Designing a minibinder against a clostridial colicin D immunity domain protein

The starting design is a helical minibinder of 86 residues that rests mainly by its third helix on the target, a colicin D immunity protein domain-containing protein from Clostridia.

Starting design: SRTEEFEELYARAKRSVAEVREQREGLSEEARKAYDRIEKLYAELEERLAAAGRFENLDDAEKIEVENIAKEILLAANRFRRILAR

Target: MDGIKFKKEILNQIRRYLKGEITKEEYYDIAEPFYSEYADCCNDEIFKNKFFETVVNACIYYIDEPGLTPEIKEKEFYKELNYAYKELEKLK

A model of the two together, with the target as the first chain:
Amino acid sequence: MDGIKFKKEILNQIRRYLKGEITKEEYYDIAEPFYSEYADCCNDEIFKNKFFETVVNACIYYIDEPGLTPEIKEKEFYKELNYAYKELEKLK
Amino acid sequence: SRTEEFEELYARAKRSVAEVREQREGLSEEARKAYDRIEKLYAELEERLAAAGRFENLDDAEKIEVENIAKEILLAANRFRRILAR
């Protein structure tokens, strides 16, 4: 896995979620182990930091947060990943 | 404040590590791999904070790095719990 392929796959996973091909939970189950295994193949720290600011924050606050309704978690997660996709596309 | 936000993140990461440690027996290969990663991330986080003495002593790049390590711990712990729930 090289850094270009890494970034392309990160974007592909987000797009699959945004298009409704996978659920929020399915996205998480795919993305976390992918990042864990392959992030060291990518030297683009700007891209990786933006991923943390957007996608990772969304995962922390909208997948397992007990103080929010499922409806709010779904809406906010979609909103954050849509923003993340636009920002990360600029950085690829 | 950024320091208060980090302290909340760090407290949450520490709680996650403690909970994961209570479930460390009888792990599948997949769960064991996730567990070992959590311990490695936590050791790195602790080492960096100990070297700085406190979060405020880190420069901006170093602050981002420890924040991201803490976030990785939270994500890995959540995945560990999901593996166990299967």

All structures and binding outcomes here come from computation, not measurement.

Along helix 3, the binder's Asn68, Lys71, Glu72, Leu74 and Leu75 cover a largely nonpolar patch formed by target Tyr28, Phe52, Val56, Cys59 and Ile60. Acidic residues border it: target Glu32 pairs with binder Arg37 (helix 2) and Arg79, and target Asp29 with binder Arg82. Mutations are always in the binder and are made on the working design, the best one so far.

1. How does A76K/R82H fare against the target compared with the starting design? It is predicted to fare worse and is dropped. On helix 3, Lys76 gains a salt bridge to target Glu32 and a hydrogen bond to Ser36, but binder Arg37 loses hold of that serine. His82 trades the salt bridge with target Asp29 for a hydrogen bond to Asp64, which binder Asn78 no longer bonds. The new contacts may simply displace useful old ones.

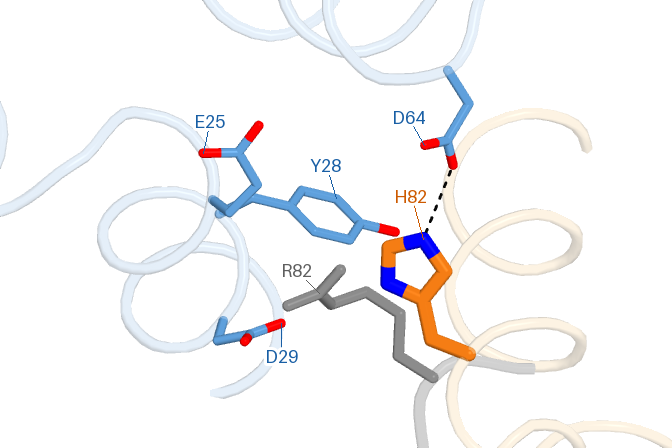
R82H beside target Tyr28, Asp29 and Asp64, with the old side chain gray, the new one orange and target residues blue. These views use one predicted model apiece and draw its polar contacts as dashes; a bond that most other predictions lack is treated as absent in the text.

2. What is the verdict on L75R/A76L? The prediction is strongly detrimental. Leu75 lies against target Tyr28, Val56 and Cys59, while Ala76 only grazes Glu32. The mutant cannot be placed reliably, so its contacts are unknown, but burying a charge in that nonpolar patch is plausibly costly.

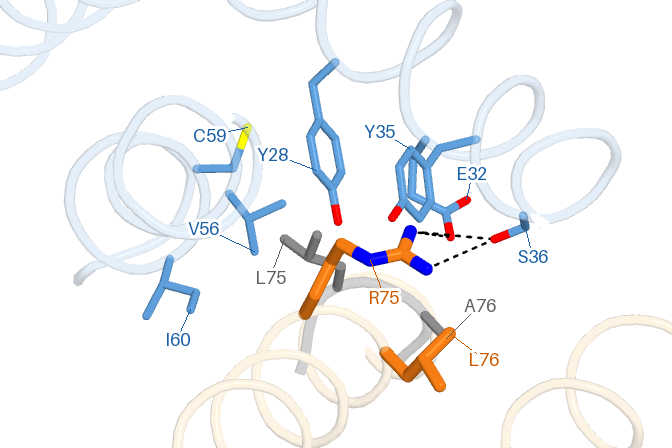
L75R/A76L with target Tyr28, Glu32, Val56 and Cys59.

3. Should K33E/R82L go forward? No; it is predicted to undermine binding severely. Lys33, on helix 2, has no stable target contact to lose, whereas leucine cannot replace the salt bridge from Arg82 to target Asp29. No dependable pose emerges, though a more negative binder probably suits this acidic surface poorly.

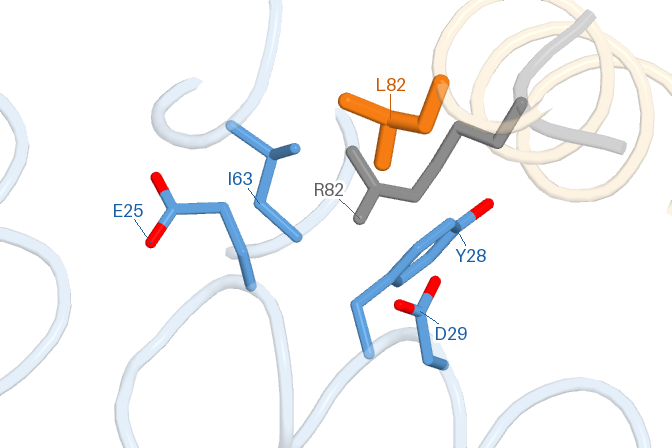
R82L with target Glu25, Tyr28, Asp29 and Ile63.

4. How does N68F/A76S alter the interaction? The modelled interaction is greatly diminished, so the starting design stays. Asn68 hydrogen-bonds to target Asn49 and touches Phe52, and a phenylalanine side chain cannot supply that bond. With the mutant's placement uncertain, this remains only a possible cause.

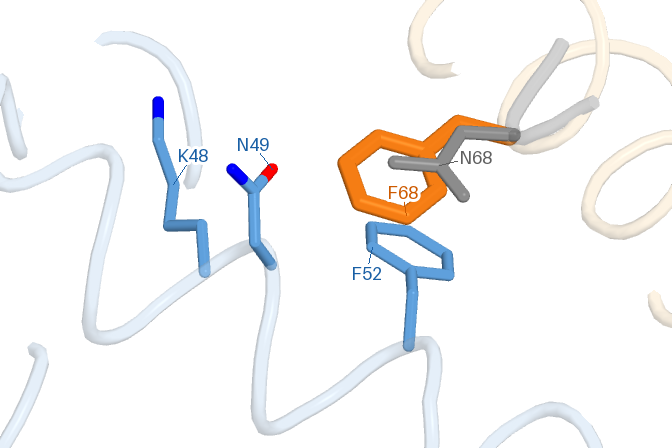
N68F with target Lys48, Asn49 and Phe52.

5. With E65K/L75M, is binding tightened or loosened? It is tightened in the prediction, and this becomes the working design. Met75 keeps leucine's contacts and also reaches target Glu32, while binder Arg82 gains contact with target Glu25. Position 65, early in helix 3, has no steady partner before or after. Methionine's flexible reach or lysine's positive charge could be helping.

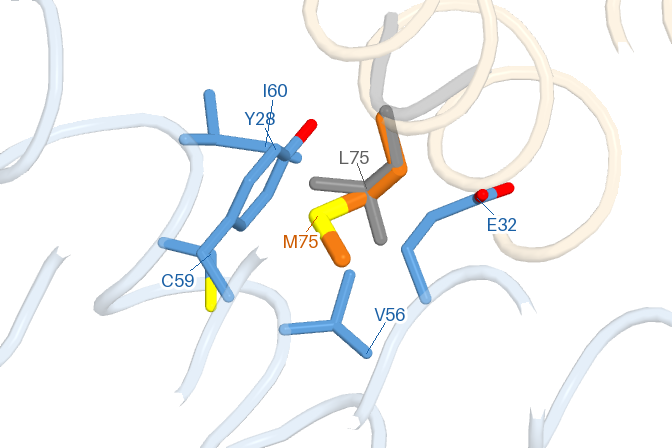
L75M with target Tyr28, Glu32, Val56 and Cys59.

6. How does R37F/L74Y/R82K compare with the working design? It is predicted to fare far worse. Phe37 still touches target Ser36 but loses the hydrogen bond, and Tyr74 meets target Ile60 as leucine does. Lys82 keeps the salt bridge to target Asp29 without arginine's packing against Glu25 and Tyr28, and binder Asn78 loses its bond to that tyrosine. Charge alone may not suffice at position 82.

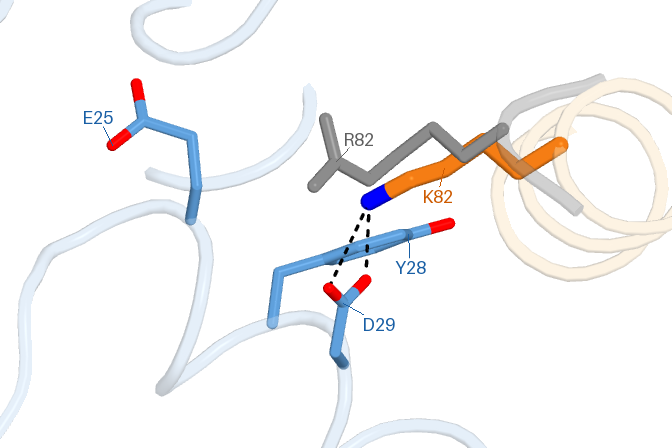
R82K with target Glu25, Tyr28 and Asp29.

7. What is the verdict on N68S/M75F/R81Y? It is computed to be highly detrimental. Phe75 reaches further, to target Ala31, Tyr35 and Phe51, but Ser68 gives up target Asn49 and Phe52, and Tyr81 loses a marginal contact with target Asp64. The binder shifts, pulling its Lys71 off target Val56 and Asn57 and bringing its Glu30 near the like-charged target Asp29. These costs appear to outweigh the ring's added packing.

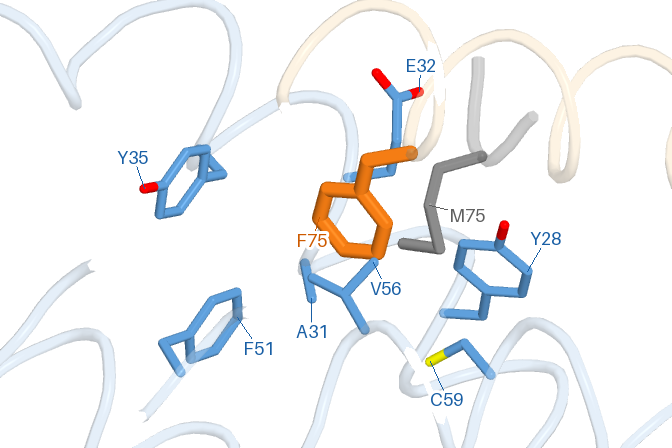
M75F with target Tyr28, Ala31, Tyr35 and Phe51.

8. Should I64H/N68Y be kept? No; it is expected to weaken binding greatly. Ile64, early in helix 3, only brushes target Asn49, to which binder Asn68 hydrogen-bonds. There is no trustworthy pose to explain the result, although tyrosine may be too bulky for the asparagine's place.

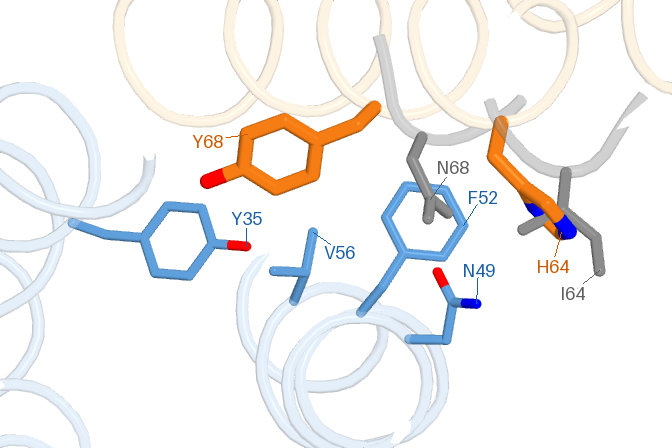
I64H/N68Y with target Tyr35, Asn49, Phe52 and Val56.

9. What does R37L/K71S do to the interaction? The predicted interaction is sharply diminished. Leu37 touches target Ser36 without arginine's hydrogen bond. Ser71 retains target Phe52 but loses Val56, Ile60 and the bond to Asn57, suggesting that lysine's long carbon chain and polar tip are both useful.

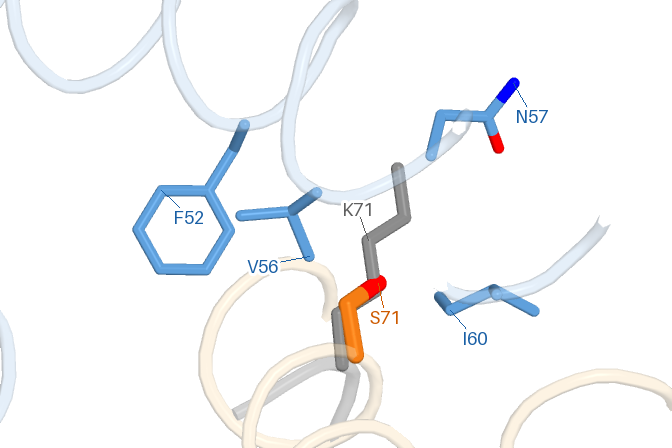
K71S with target Phe52, Val56, Asn57 and Ile60.

10. Does E72D/R79Y tighten or loosen binding? It tightens the computed binding, and both mutations join the working design. Tyr79 keeps arginine's packing against target Glu32 and Pro33, adds Tyr28 and Asp29, and makes a backbone hydrogen bond to Tyr28. Asp72 stays on target Phe52 but sits near the like-charged Glu32, and binder Lys71 slips off target Val56. The ring's broader contact plausibly outweighs these drawbacks.

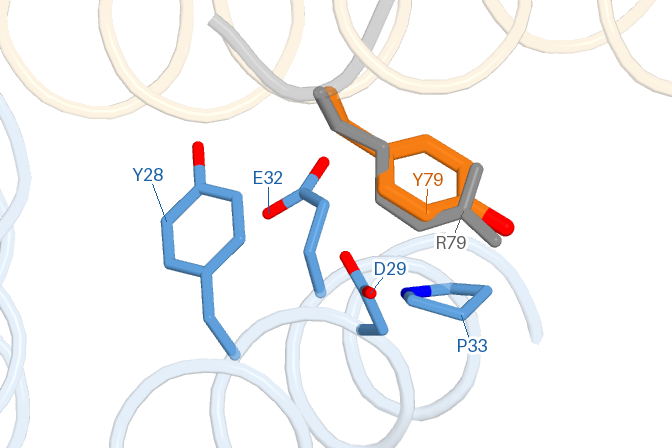
R79Y with target Tyr28, Asp29, Glu32 and Pro33.

11. How does S16A/I64L/M75Y fare beside the working design? It is predicted to fare better and takes its place. Tyr75 gives up target Cys59 and the backbone bond to Tyr28, but nestles among the aromatic Tyr28, Tyr35, Phe51 and Phe52 and hydrogen-bonds to the Glu32 backbone. Leu64 extends from target Asn49 to Glu45 and Ile46, and binder Lys65 now pairs with that glutamate. Ala16, on helix 1, has no steady contact, so the gain probably comes from helix 3, even though binder Lys71 loses target Asn57 and Ile60.

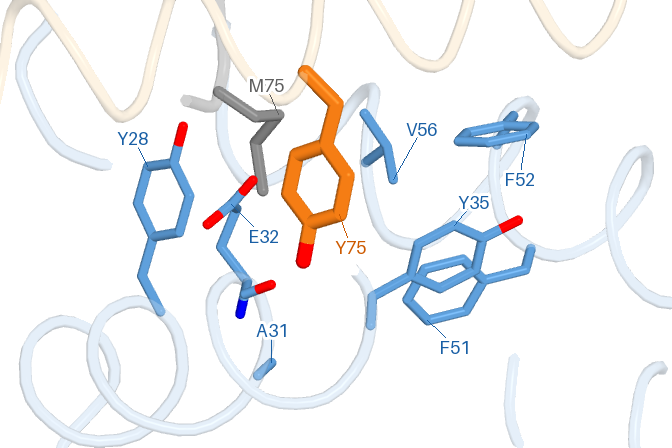
M75Y with target Tyr28, Glu32, Tyr35, Phe51 and Phe52.

12. What is the verdict on A34V/Y75W/N78Q? It is very detrimental, as modelled. Trp75 loses tyrosine's bond to the target Glu32 backbone and its contact with Tyr28 and Phe52, picking up Ala31 and Cys59. Gln78 exchanges target Tyr28 and Ile60 for a bond to the Cys59 backbone, while position 34 on helix 2 stays off the interface. The larger side chains may fit less well.

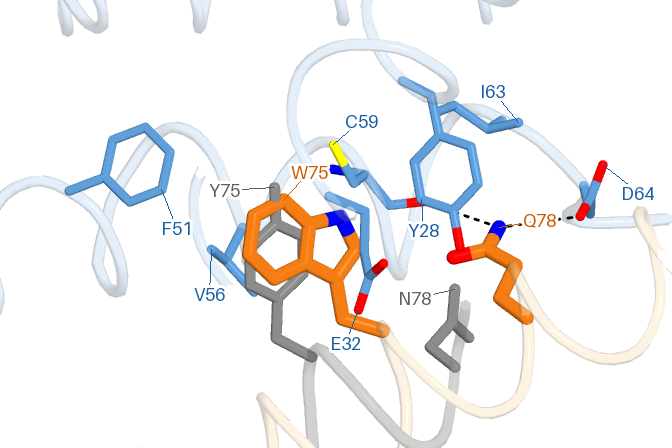
Y75W/N78Q with target Tyr28, Glu32, Phe51 and Cys59.

13. Should K65N/Y79K be carried forward? No; predicted binding falls steeply. Asn65 loses the salt bridge to target Glu45, and binder Leu64 comes away from target Glu45 and Ile46. Lys79 keeps tyrosine's partners and adds a salt bridge to target Asp29, so the damage may lie around position 65, or in losing the ring's flat surface.

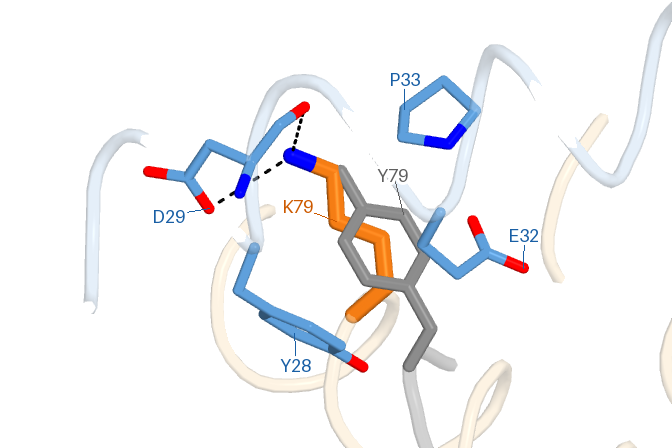
Y79K with target Tyr28, Asp29, Glu32 and Pro33.

14. How does K71S/R82I change the interaction? It is much diminished in the prediction. Ser71 touches target Phe52 but loses lysine's hydrogen bond, now to Asn49. Ile82 stays against target Tyr28 but forfeits salt bridges to Asp29 and Asp64. A new bridge from binder Arg81 to target Asp64 apparently cannot compensate.

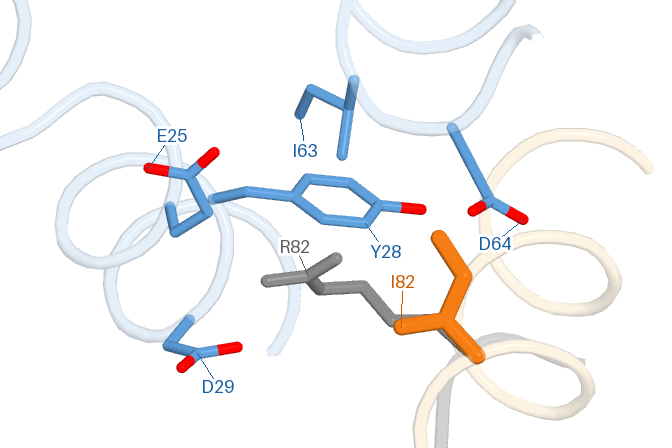
R82I with target Tyr28, Asp29 and Asp64.

15. With R12E/L64V/L74Y, is binding tighter or looser? It is predicted to be much looser. The shorter Val64 keeps target Glu45 but loses Ile46 and Asn49. On helix 1, Glu12 gives up a glancing contact with target Tyr61, while Tyr74 meets target Ile60 more fully than leucine does. Lost packing and added negative charge may both contribute.

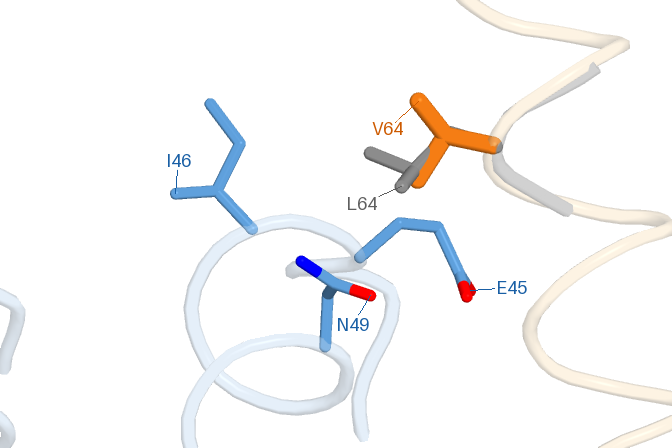
L64V with target Glu45, Ile46 and Asn49.

16. How does L64R/N68T fare compared with the working design? It is computed to fare far worse. Arg64 leaves target Glu45, Ile46 and Asn49 for a salt bridge with Glu53. Thr68 retains target Phe52 but loses Asn49 and the hydrogen bonds to Glu45, and binder Lys65 releases that glutamate too. This end of helix 3 seems to lose its anchorage.

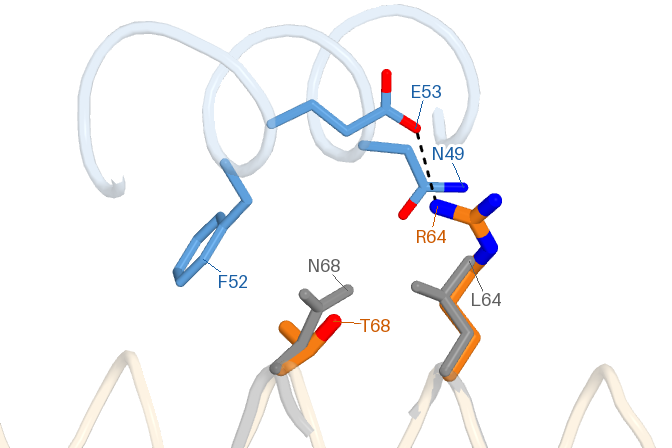
L64R/N68T with target Asn49, Phe52 and Glu53, the old binder superimposed on the new pose.

The best overall is design 11, which carries S16A/I64L/E65K/E72D/L75Y/R79Y and is predicted to bind far better than the start, with a confidently modelled interface.

Final design: SRTEEFEELYARAKRAVAEVREQREGLSEEARKAYDRIEKLYAELEERLAAAGRFENLDDAEKLKVENIAKDILYAANYFRRILAR

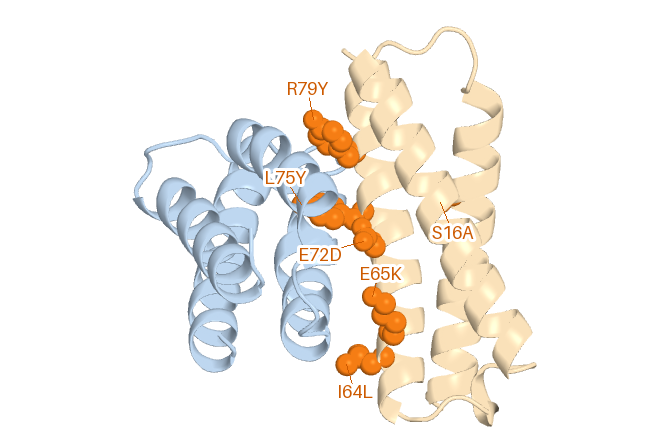
The whole final complex, with the target pale blue, the binder pale orange and side chains that differ from the start as orange spheres.

What does this target want from a binder? Since the mutations all come in groups, preferences at single positions are inferences. The predictions favor a helix centered on Tyr75, whose ring fits the target's aromatic cluster while bonding to the Glu32 backbone, with binder Tyr79 lying over target Tyr28, Glu32 and Pro33. At one end, they favor nonpolar Leu64, positive Lys65 and hydrogen-bonding Asn68 around target Glu45 and Asn49, followed by the long Lys71 on target Phe52. At the other, they favor Asn78 and Arg82 against target Tyr28, the arginine also pairing with Asp29 and Asp64. From helix 2, Arg37 bonds to target Ser36, while binder Lys33 and Lys40 meet target Glu37 and Asp40.

The predictions disfavor designs that replace binder Arg37, Asn68, Lys71, Ala76 or Arg82, put tyrosine at 74, or turn basic residues acidic. Histidine, valine or arginine at 64 and arginine, phenylalanine or tryptophan at 75 also appear only in losing designs. Extra bulk or a new salt bridge is no sure gain when it costs established packing and hydrogen bonds.